# Mutating a nanobody against a signal transduction response regulator

The target was a signal transduction response regulator from Candidatus Lokiarchaeota archaeon.

Target sequence (possibly a single domain): MPSIFIVEDDRSIALLYQKFLKLHGFEVIDTATNGAEAVEKFAKFEKKPDLILMDHRMPIKNGMEASKEIIEMDESCHIIFASADKTIKHKALSLGITGFLEKPFSLEKLIEFLNKLFAKTHC

Starting nanobody (both chains numbered sequentially): QVQLQESGGGLVQAGGSLRLSCKASGIILSRYLTTWYRQAPGKERELVALIARSGITSTVDSVKGRFTISRDNVQNTVYLEMNNLKPEDTAVYYCNAEHAKRGLDYWGQGTQVTVSS

Computed backbone of the complex, before any changes:
Amino acid sequence: MPSIFIVEDDRSIALLYQKFLKLHGFEVIDTATNGAEAVEKFAKFEKKPDLILMDHRMPIKNGMEASKEIIEMDESCHIIFASADKTIKHKALSLGITGFLEKPFSLEKLIEFLNKLFAKTHC
Amino acid sequence: QVQLQESGGGLVQAGGSLRLSCKASGIILSRYLTTWYRQAPGKERELVALIARSGITSTVDSVKGRFTISRDNVQNTVYLEMNNLKPEDTAVYYCNAEHAKRGLDYWGQGTQVTVSS
């Protein structure tokens, strides 16, 4: 069962993602509300998540900053950006993130993306 | 005082239909993420369907095409319409309303659904 770490500063959106992903066969191991909390929690996980669903615009530390630090800790973790800010897409991909979902996106599109990703990496 | 009251459960033959209701008092359901859960004997409670504040809905794959969640804001009620019921749908069904920003999490007492072959 693929494990997911959600980093999203809007708690209502984070809750929706958490329940939606569980409905569709993913395990949500934890959430964070900003990039600093995300980095701190990621460093403490005994078993690292298979994927991070990362918002970009967050207080304290944004998604780009957090992703750079997390990739330095564990190059094998998949990071998917979810952002309305199209201007950062190419920069984020050059950091080595796995994918970019432009907001607004349907929850079905999120599941399709995850299913394709984990079908290739699960064996 | 906040209360979620489920109704509409009962005994039905396989292939039959039931409509569950979750009527709220003390809160406005359209401001909450509302979820139906179910728990069969000896099993863990599982998510079945959700309806977001925005009105977006989703159901677990095992009931897709058979169950529909909806909300009536005038009646302050969330429904789970269950069609083509199977014995494996037998469970206690629970309504949950959650407001993440306020840290509020409310549950109903549950309603029994029993599907006989």
């Amino acid at each position: 069962m693929p494990s997911i770490f959600i980093v999203e500063d809007d708690r209502s959106i984070a809750l929706l993602y958490q329940k939606f992903l569980k409905l569709h066969g993913f395990e949500v191991i934890d959430t964070a509300t900003n990039g600093a909390e995300a980095v701190e929690k990621f460093a403490k996980f005994e078993k690292k998540p298979d994927l991070i669903l990362m918002d970009h615009r967050m207080p304290i530390k944004n998604g780009m900053e957090a992703s750079k630090e997390i990739i330095e800790m564990d190059e094998s973790c998949h990071i998917i950006f979810a952002s309305a800010d199209k201007t950062i897409k190419h920069k984020a991909l050059s950091l080595g993130i796995t994918g970019f979902l432009e907001k607004p996106f349907s929850l079905e599109k999120l599941i399709e993306f995850l299913n394709k990703l984990f079908a290739k990496t699960h064996c | 005082q906040v209360q979620l009251q489920e109704s509409g459960g009962g005994l039905v033959q396989a292939g039959g239909s039931l409509r569950l209701s979750c009527k709220a008092s003390g809160i406005i359901l359209s401001r909450y993420l509302t979820t139906w859960y179910r728990q069969a004997p000896g099993k863990e409670r599982e998510l079945v369907a959700l309806i977001a504040r925005s009105g977006i809905t989703s159901t677990v794959d095992s009931v897709k095409g058979r169950f529909t969640i909806s909300r009536d804001n005038v009646q302050n009620t969330v429904y789970l319409e269950m069609n083509n019921l199977k014995p494996e749908d037998t469970a206690v069904y629970y309504c949950n309303a959650e407001h993440a920003k306020r840290g509020l999490d409310y549950w109903g007492q549950g309603t029994q659904v029993t599907v006989s072959s």

All structures and binding outcomes were computed, and none were measured.

## 1. Leu33Val

With Leu33Val in place, the binder was predicted to underperform the parent sequence, here the starting design. In CDR1, Leu33 had rested against target Leu15, Leu16 and Lys19, whereas the mutant could not be placed reliably on the target. Valine is one carbon shorter and probably lacked the reach to cover this patch.

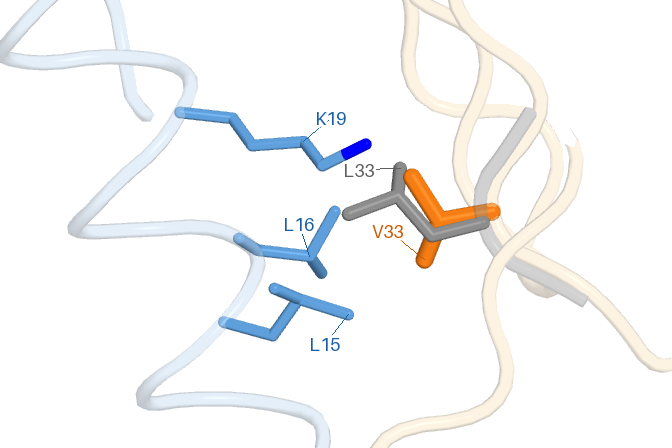
Leu33Val beside target Leu15, Leu16 and Lys19, with the old side chain in gray, the new one in orange and target residues in blue. Here and below, any dashes link polar atoms that lie close in one sampled model; the description keeps to bonds found in a majority of the models.

## 2. Asn96Phe + Ala100Gly

Mutant Asn96Phe + Ala100Gly had lower predicted affinity than the parent sequence. In CDR3, Asn96 had hydrogen-bonded to target Lys19, and Ala100 had lain against target Arg11 and Leu15. No dependable complex emerged. Phenylalanine cannot supply that hydrogen bond and glycine lacks alanine's methyl group, so either change could have been responsible.

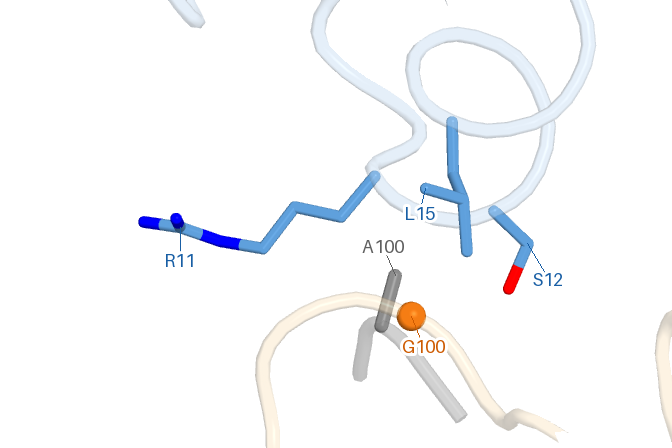
Ala100Gly beside target Arg11, Ser12 and Leu15.

## 3. Lys101Leu

Against the parent sequence, the Lys101Leu mutant lost on predicted affinity. Lys101 in CDR3 had formed a salt bridge with target Asp10. The mutant's placement was uncertain, but an uncharged leucine presumably forfeited that attraction.

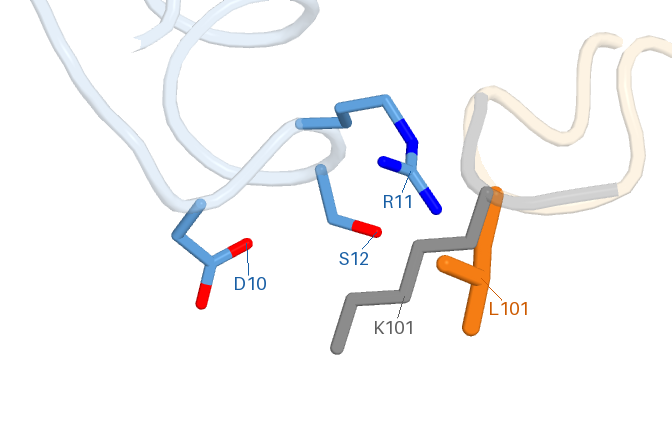
Lys101Leu near target Asp10, Arg11 and Ser12.

## 4. Leu33Asp + Leu50Pro

Judged against the parent sequence, Leu33Asp + Leu50Pro diminished predicted binding. Binder Leu33 and Leu50, the latter in CDR2, had together covered target Leu15, Leu16, Lys19, Phe20 and Leu23. No clear binding mode remained. Aspartate may have been costly to bury, and proline may have distorted the strand leading into the CDR2 loop.

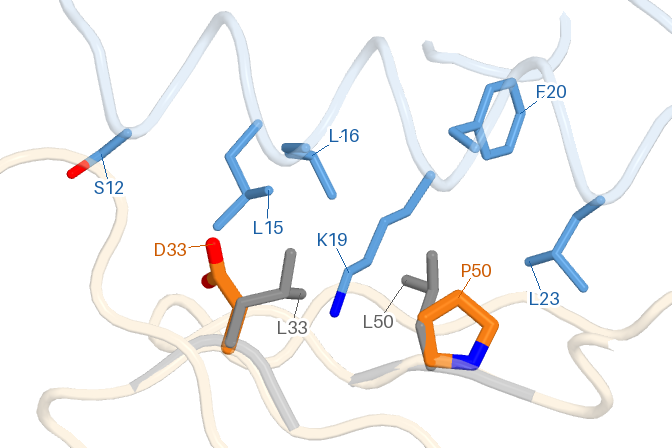
Leu33Asp + Leu50Pro laid onto the parent's pose, with target Ser12, Leu15, Leu16, Lys19, Phe20 and Leu23.

## 5. Leu33Ile + Ile56Leu

With Leu33Ile + Ile56Leu in place, the nanobody was predicted to bind less well than the parent sequence. Ile56 in CDR2 had only grazed target Leu107, and the mutant's contacts could not be assigned. Both swaps preserved size and hydrophobicity, suggesting that branching mattered, though the two were not separated.

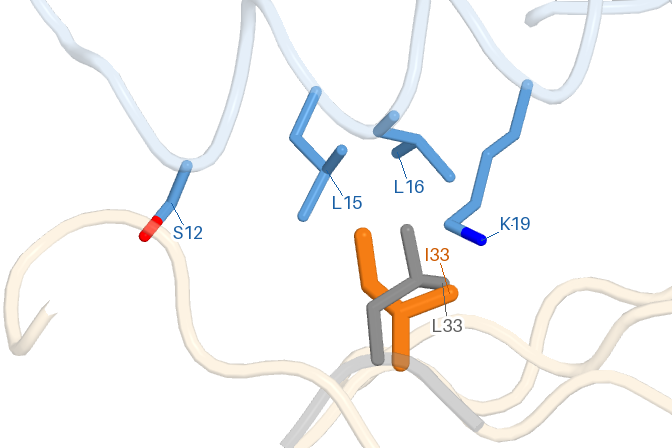
Leu33Ile beside target Ser12, Leu15, Leu16 and Lys19.

## 6. Arg31Leu + Arg53Pro

Predicted affinity for Arg31Leu + Arg53Pro was higher than for the parent sequence, and both mutations were carried forward. Position 31 in CDR1 had no consistent target contact before or after. Arg53 in CDR2 had brushed target Ser12, a touch that proline did not keep. The contacts did not explain the gain, which might have reflected loop shape or reduced positive charge.

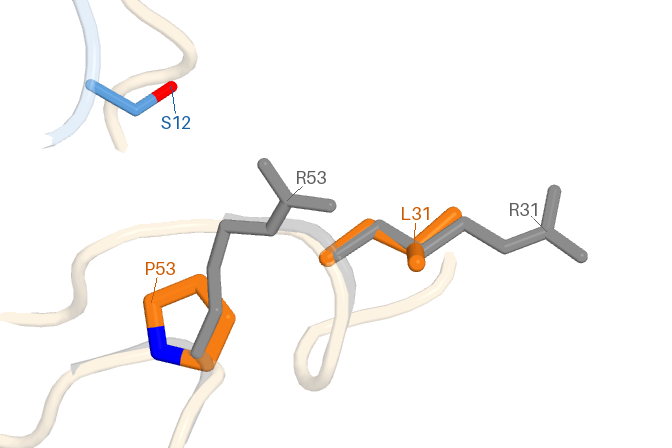
Arg31Leu + Arg53Pro with target Ser12.

## 7. Leu50Met + Thr59Met

Against the new parent sequence, Leu50Met + Thr59Met lost heavily on predicted affinity. Binder Leu50 had sat against target Lys19, Phe20 and Leu23, while Thr59, also in CDR2, had skimmed target Leu23 and His24. The mutant had no reliable placement. Flexible methionine may have fitted less snugly at position 50 or crowded the interface at position 59.

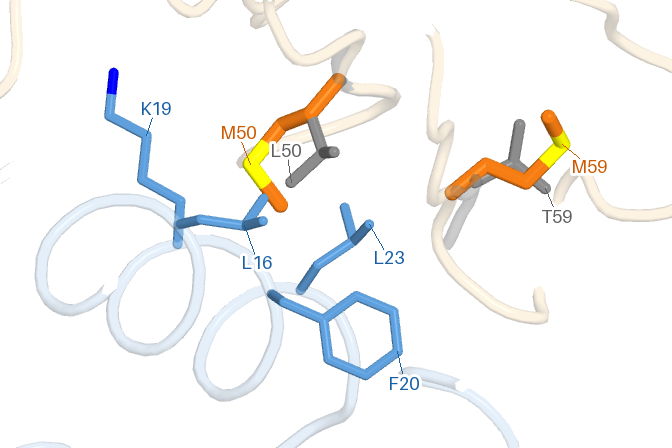
Leu50Met + Thr59Met laid onto the parent's pose, with target Leu16, Lys19, Phe20 and Leu23.

## 8. Thr35Ala + Ser58Pro

Compared with the parent sequence, Thr35Ala + Ser58Pro greatly diminished modelled binding. Thr35 in CDR1 had hydrogen-bonded to target Lys19. Ser58 in CDR2 had hydrogen-bonded to target His24 and leaned on target Phe20. The mutant complex was poorly defined, plausibly because both hydroxyls were gone or because proline strained the backbone.

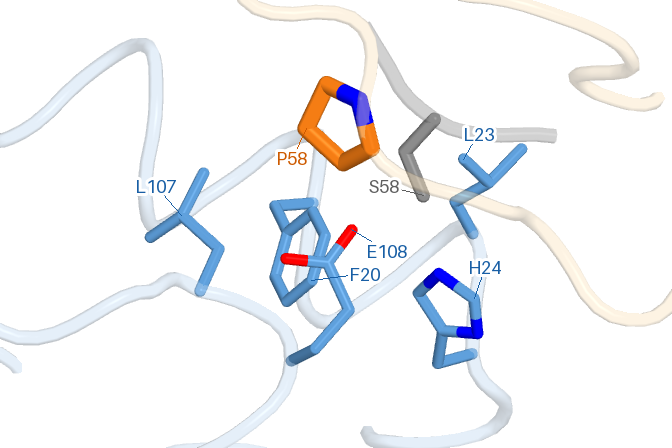
Ser58Pro laid onto the parent's pose, with target Phe20, Leu23, His24, Leu107 and Glu108.

## 9. Leu33Pro

With Leu33Pro in place, the binder was predicted to fall far short of the parent sequence. No trustworthy arrangement replaced leucine's packing against target Leu15, Leu16 and Lys19. Proline folds back onto its own backbone, so it probably lost reach and may also have disturbed CDR1.

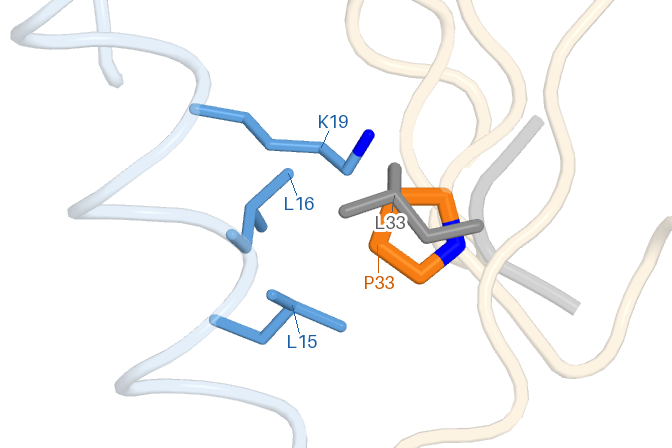
Leu33Pro beside target Leu15, Leu16 and Lys19.

## 10. Leu33Ser + Thr59Ser

Mutant Leu33Ser + Thr59Ser had far lower computed affinity than the parent sequence. Its contacts were uncertain, but small, polar serine seemed a poor substitute for binder Leu33 against the target's leucines. The change at the lightly engaged Thr59 could also have contributed.

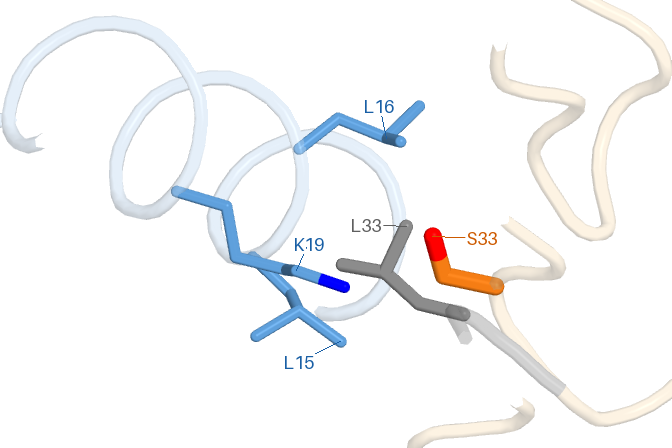
Leu33Ser beside target Leu15, Leu16 and Lys19.

## 11. Ile56Phe

Against the parent sequence, Ile56Phe won on predicted affinity and was kept. Binder Ile56 had by now settled against target Leu107 alone. Phenylalanine retained that contact and also reached target Phe20 and Glu108. The larger ring apparently bridged two helical segments of the target, extending the nonpolar surface covered by CDR2.

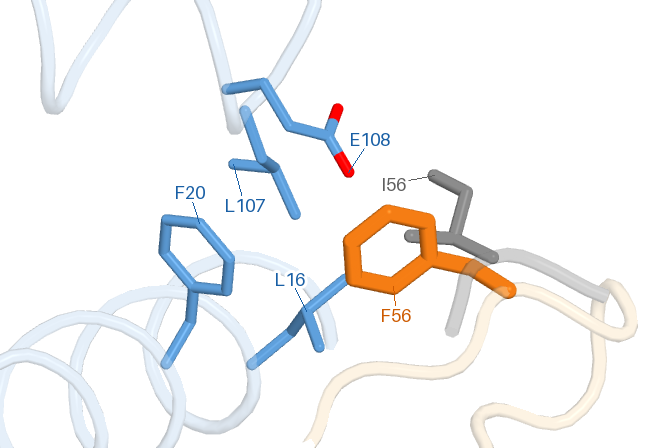
Ile56Phe among target Leu16, Phe20, Leu107 and Glu108.

## 12. Thr35Lys + Phe56Ile

Judged against the updated parent sequence, Thr35Lys + Phe56Ile sharply reduced predicted binding. The pair removed the newly gained ring and replaced a hydrogen-bond partner of target Lys19 with a like charge. No convincing complex was obtained. Repulsion, crowding and lost packing could each have played a part.

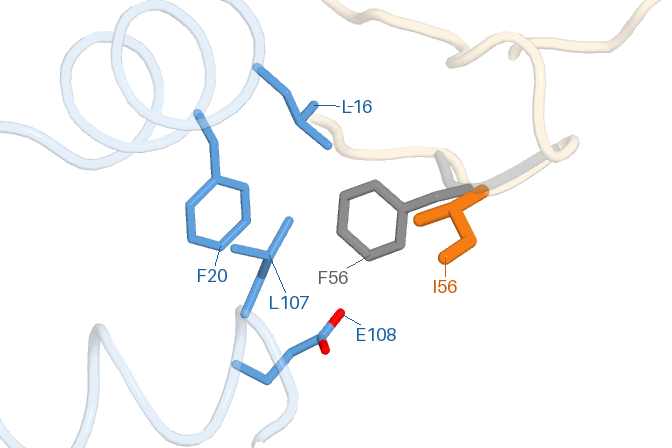
Phe56Ile laid onto the parent's pose, with target Leu16, Phe20, Leu107 and Glu108.

## 13. Ser54Gly + His99Asp

With Ser54Gly + His99Asp in place, the nanobody was predicted to outbind the parent sequence, and both mutations were retained. Neither position 54 in CDR2 nor position 99 in CDR3 touched the target consistently, before or after, so contacts offered no explanation. Glycine may have eased a turn, or aspartate may have improved the charge balance.

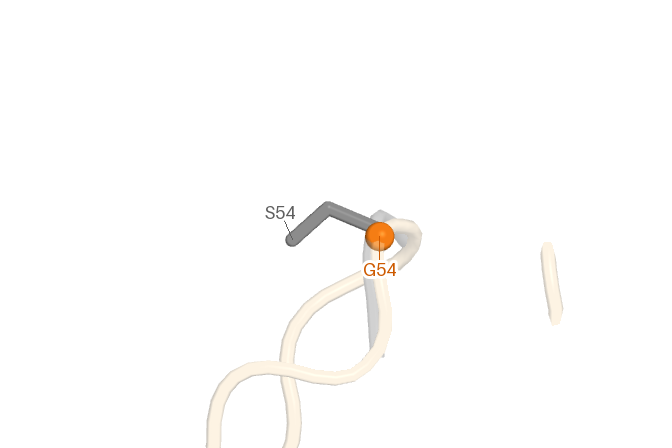
Ser54Gly, with no target residue close enough to be drawn.

## 14. Phe56Tyr + Glu98Leu

Modelled affinity for Phe56Tyr + Glu98Leu was far lower than for the new parent sequence. Glu98 in CDR3 had formed a salt bridge with target Lys19 and rested on target Leu15. The mutant's binding mode was unresolved. Losing the charge pair was a plausible cause, but so was adding a hydroxyl to the ring beside target Phe20, Leu107 and Glu108.

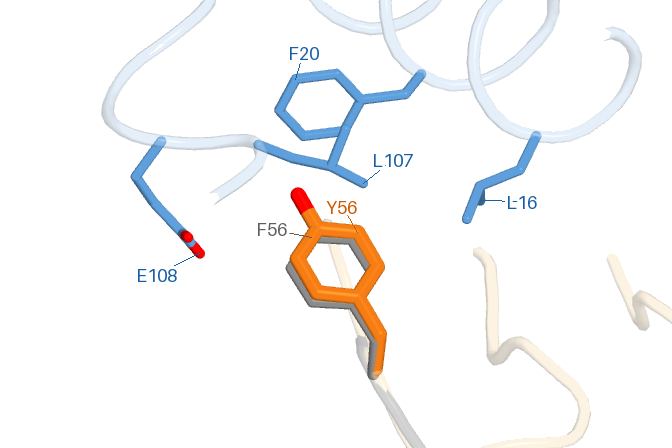
Phe56Tyr laid onto the parent's pose, with target Leu16, Phe20, Leu107 and Glu108.

## 15. Leu33Ala

Against the parent sequence, Leu33Ala lost by a wide margin on predicted affinity. The mutant could not be positioned with confidence. A lone methyl group probably left a gap over target Leu15, Leu16 and Lys19, consistent with a need for leucine's length and shape.

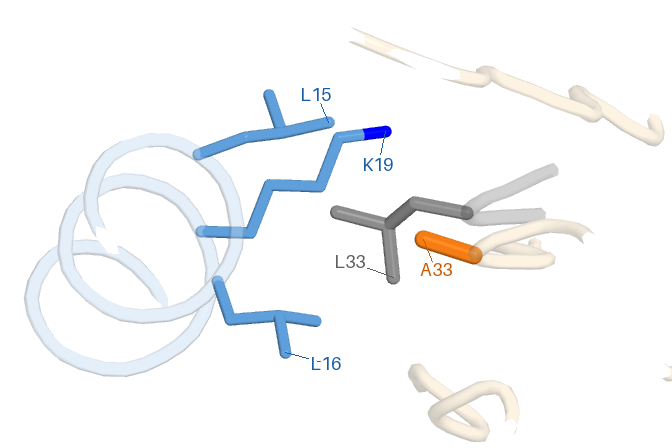
Leu33Ala beside target Leu15, Leu16 and Lys19.

## 16. Lys101Arg

Relative to the parent sequence, Lys101Arg left predicted binding about the same and was not adopted. By this stage, binder Lys101 only grazed target Asp10, Arg11 and Ser12. Arginine formed a salt bridge with target Asp10, and both hydrogen-bonded to and pressed against target Ser12. The cost of desolvating and ordering a long side chain may have offset these contacts.

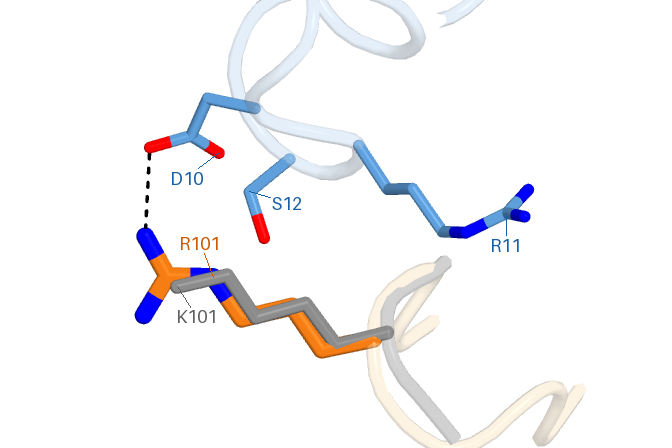
Lys101Arg near target Asp10, Arg11 and Ser12.

## 17. Phe56Asn

With Phe56Asn in place, the binder was predicted to be far weaker than the parent sequence. Asparagine lost the ring's contacts with target Phe20 and Glu108 and scarcely reached target Leu107. Framework Leu47 gained a contact with target Lys19, which evidently did not compensate. This supported a role for nonpolar bulk at position 56.

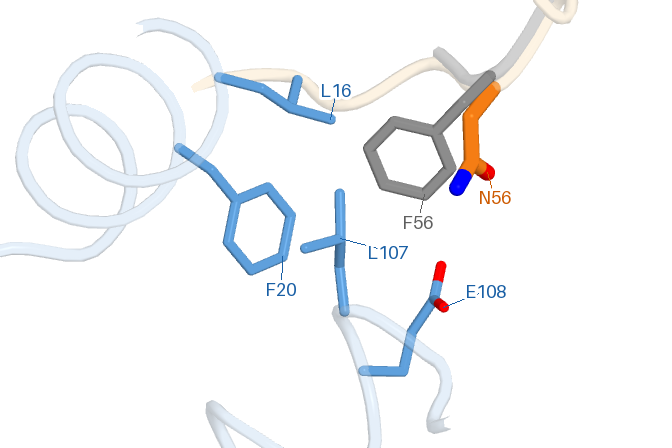
Phe56Asn among target Leu16, Phe20, Leu107 and Glu108.

## 18. Leu31Asp

Mutant Leu31Asp had predicted affinity similar to that of the parent sequence and was not carried forward. Neither side chain made lasting contact with the target. The tolerance of aspartate suggested that the earlier gain from Arg31Leu + Arg53Pro had not required a hydrophobic residue at position 31.

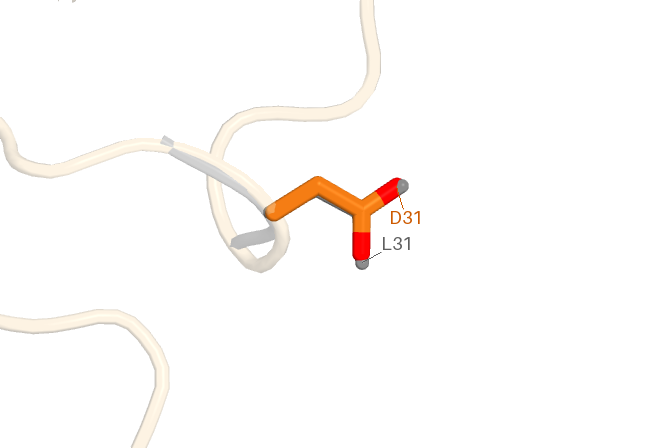
Leu31Asp, with no target residue close enough to be drawn.

## The resulting design and the target's preferences

The best design was mutant 13, carrying Arg31Leu + Arg53Pro + Ser54Gly + Ile56Phe + His99Asp. It was predicted to bind far better than the starting nanobody, and its interface was modelled with moderate confidence.

Final sequence: QVQLQESGGGLVQAGGSLRLSCKASGIILSLYLTTWYRQAPGKERELVALIAPGGFTSTVDSVKGRFTISRDNVQNTVYLEMNNLKPEDTAVYYCNAEDAKRGLDYWGQGTQVTVSS

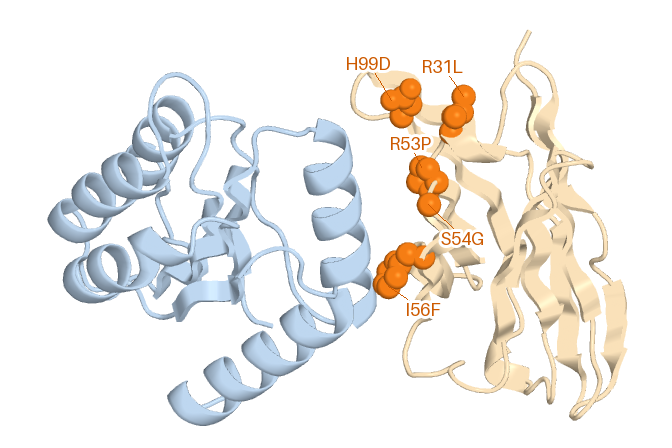
The whole final complex, with the target in pale blue, the binder in pale orange and side chains that differ from the start as orange spheres.

The predictions favored close nonpolar coverage of the target's helical face at Leu15, Leu16, Phe20 and Leu23, supplied by binder Leu33, Leu47, Leu50, Ala52, Val60 and Ala100. Every mutant that replaced Leu33 fared worse. Phenylalanine at binder position 56, spanning target Phe20, Leu107 and Glu108, was the only gain traced to a single mutation.

The favored designs also kept binder Thr35, Asn96 and acidic Glu98 as polar partners for target Lys19, and binder Ser58 for target His24. These positions, like Leu50 and Ala100, were changed only in pairs, so their individual weights remained uncertain. At binder position 101, lysine and arginine performed alike, while leucine did worse in the starting design.

The predictions argued against shortening Leu33, putting a small polar residue at position 56, introducing proline at packing positions, or replacing the partners of target Lys19 with nonpolar or positive side chains. Extra polar contacts did not guarantee a gain, whereas two pairs of loop mutations with almost no target contact improved predicted binding.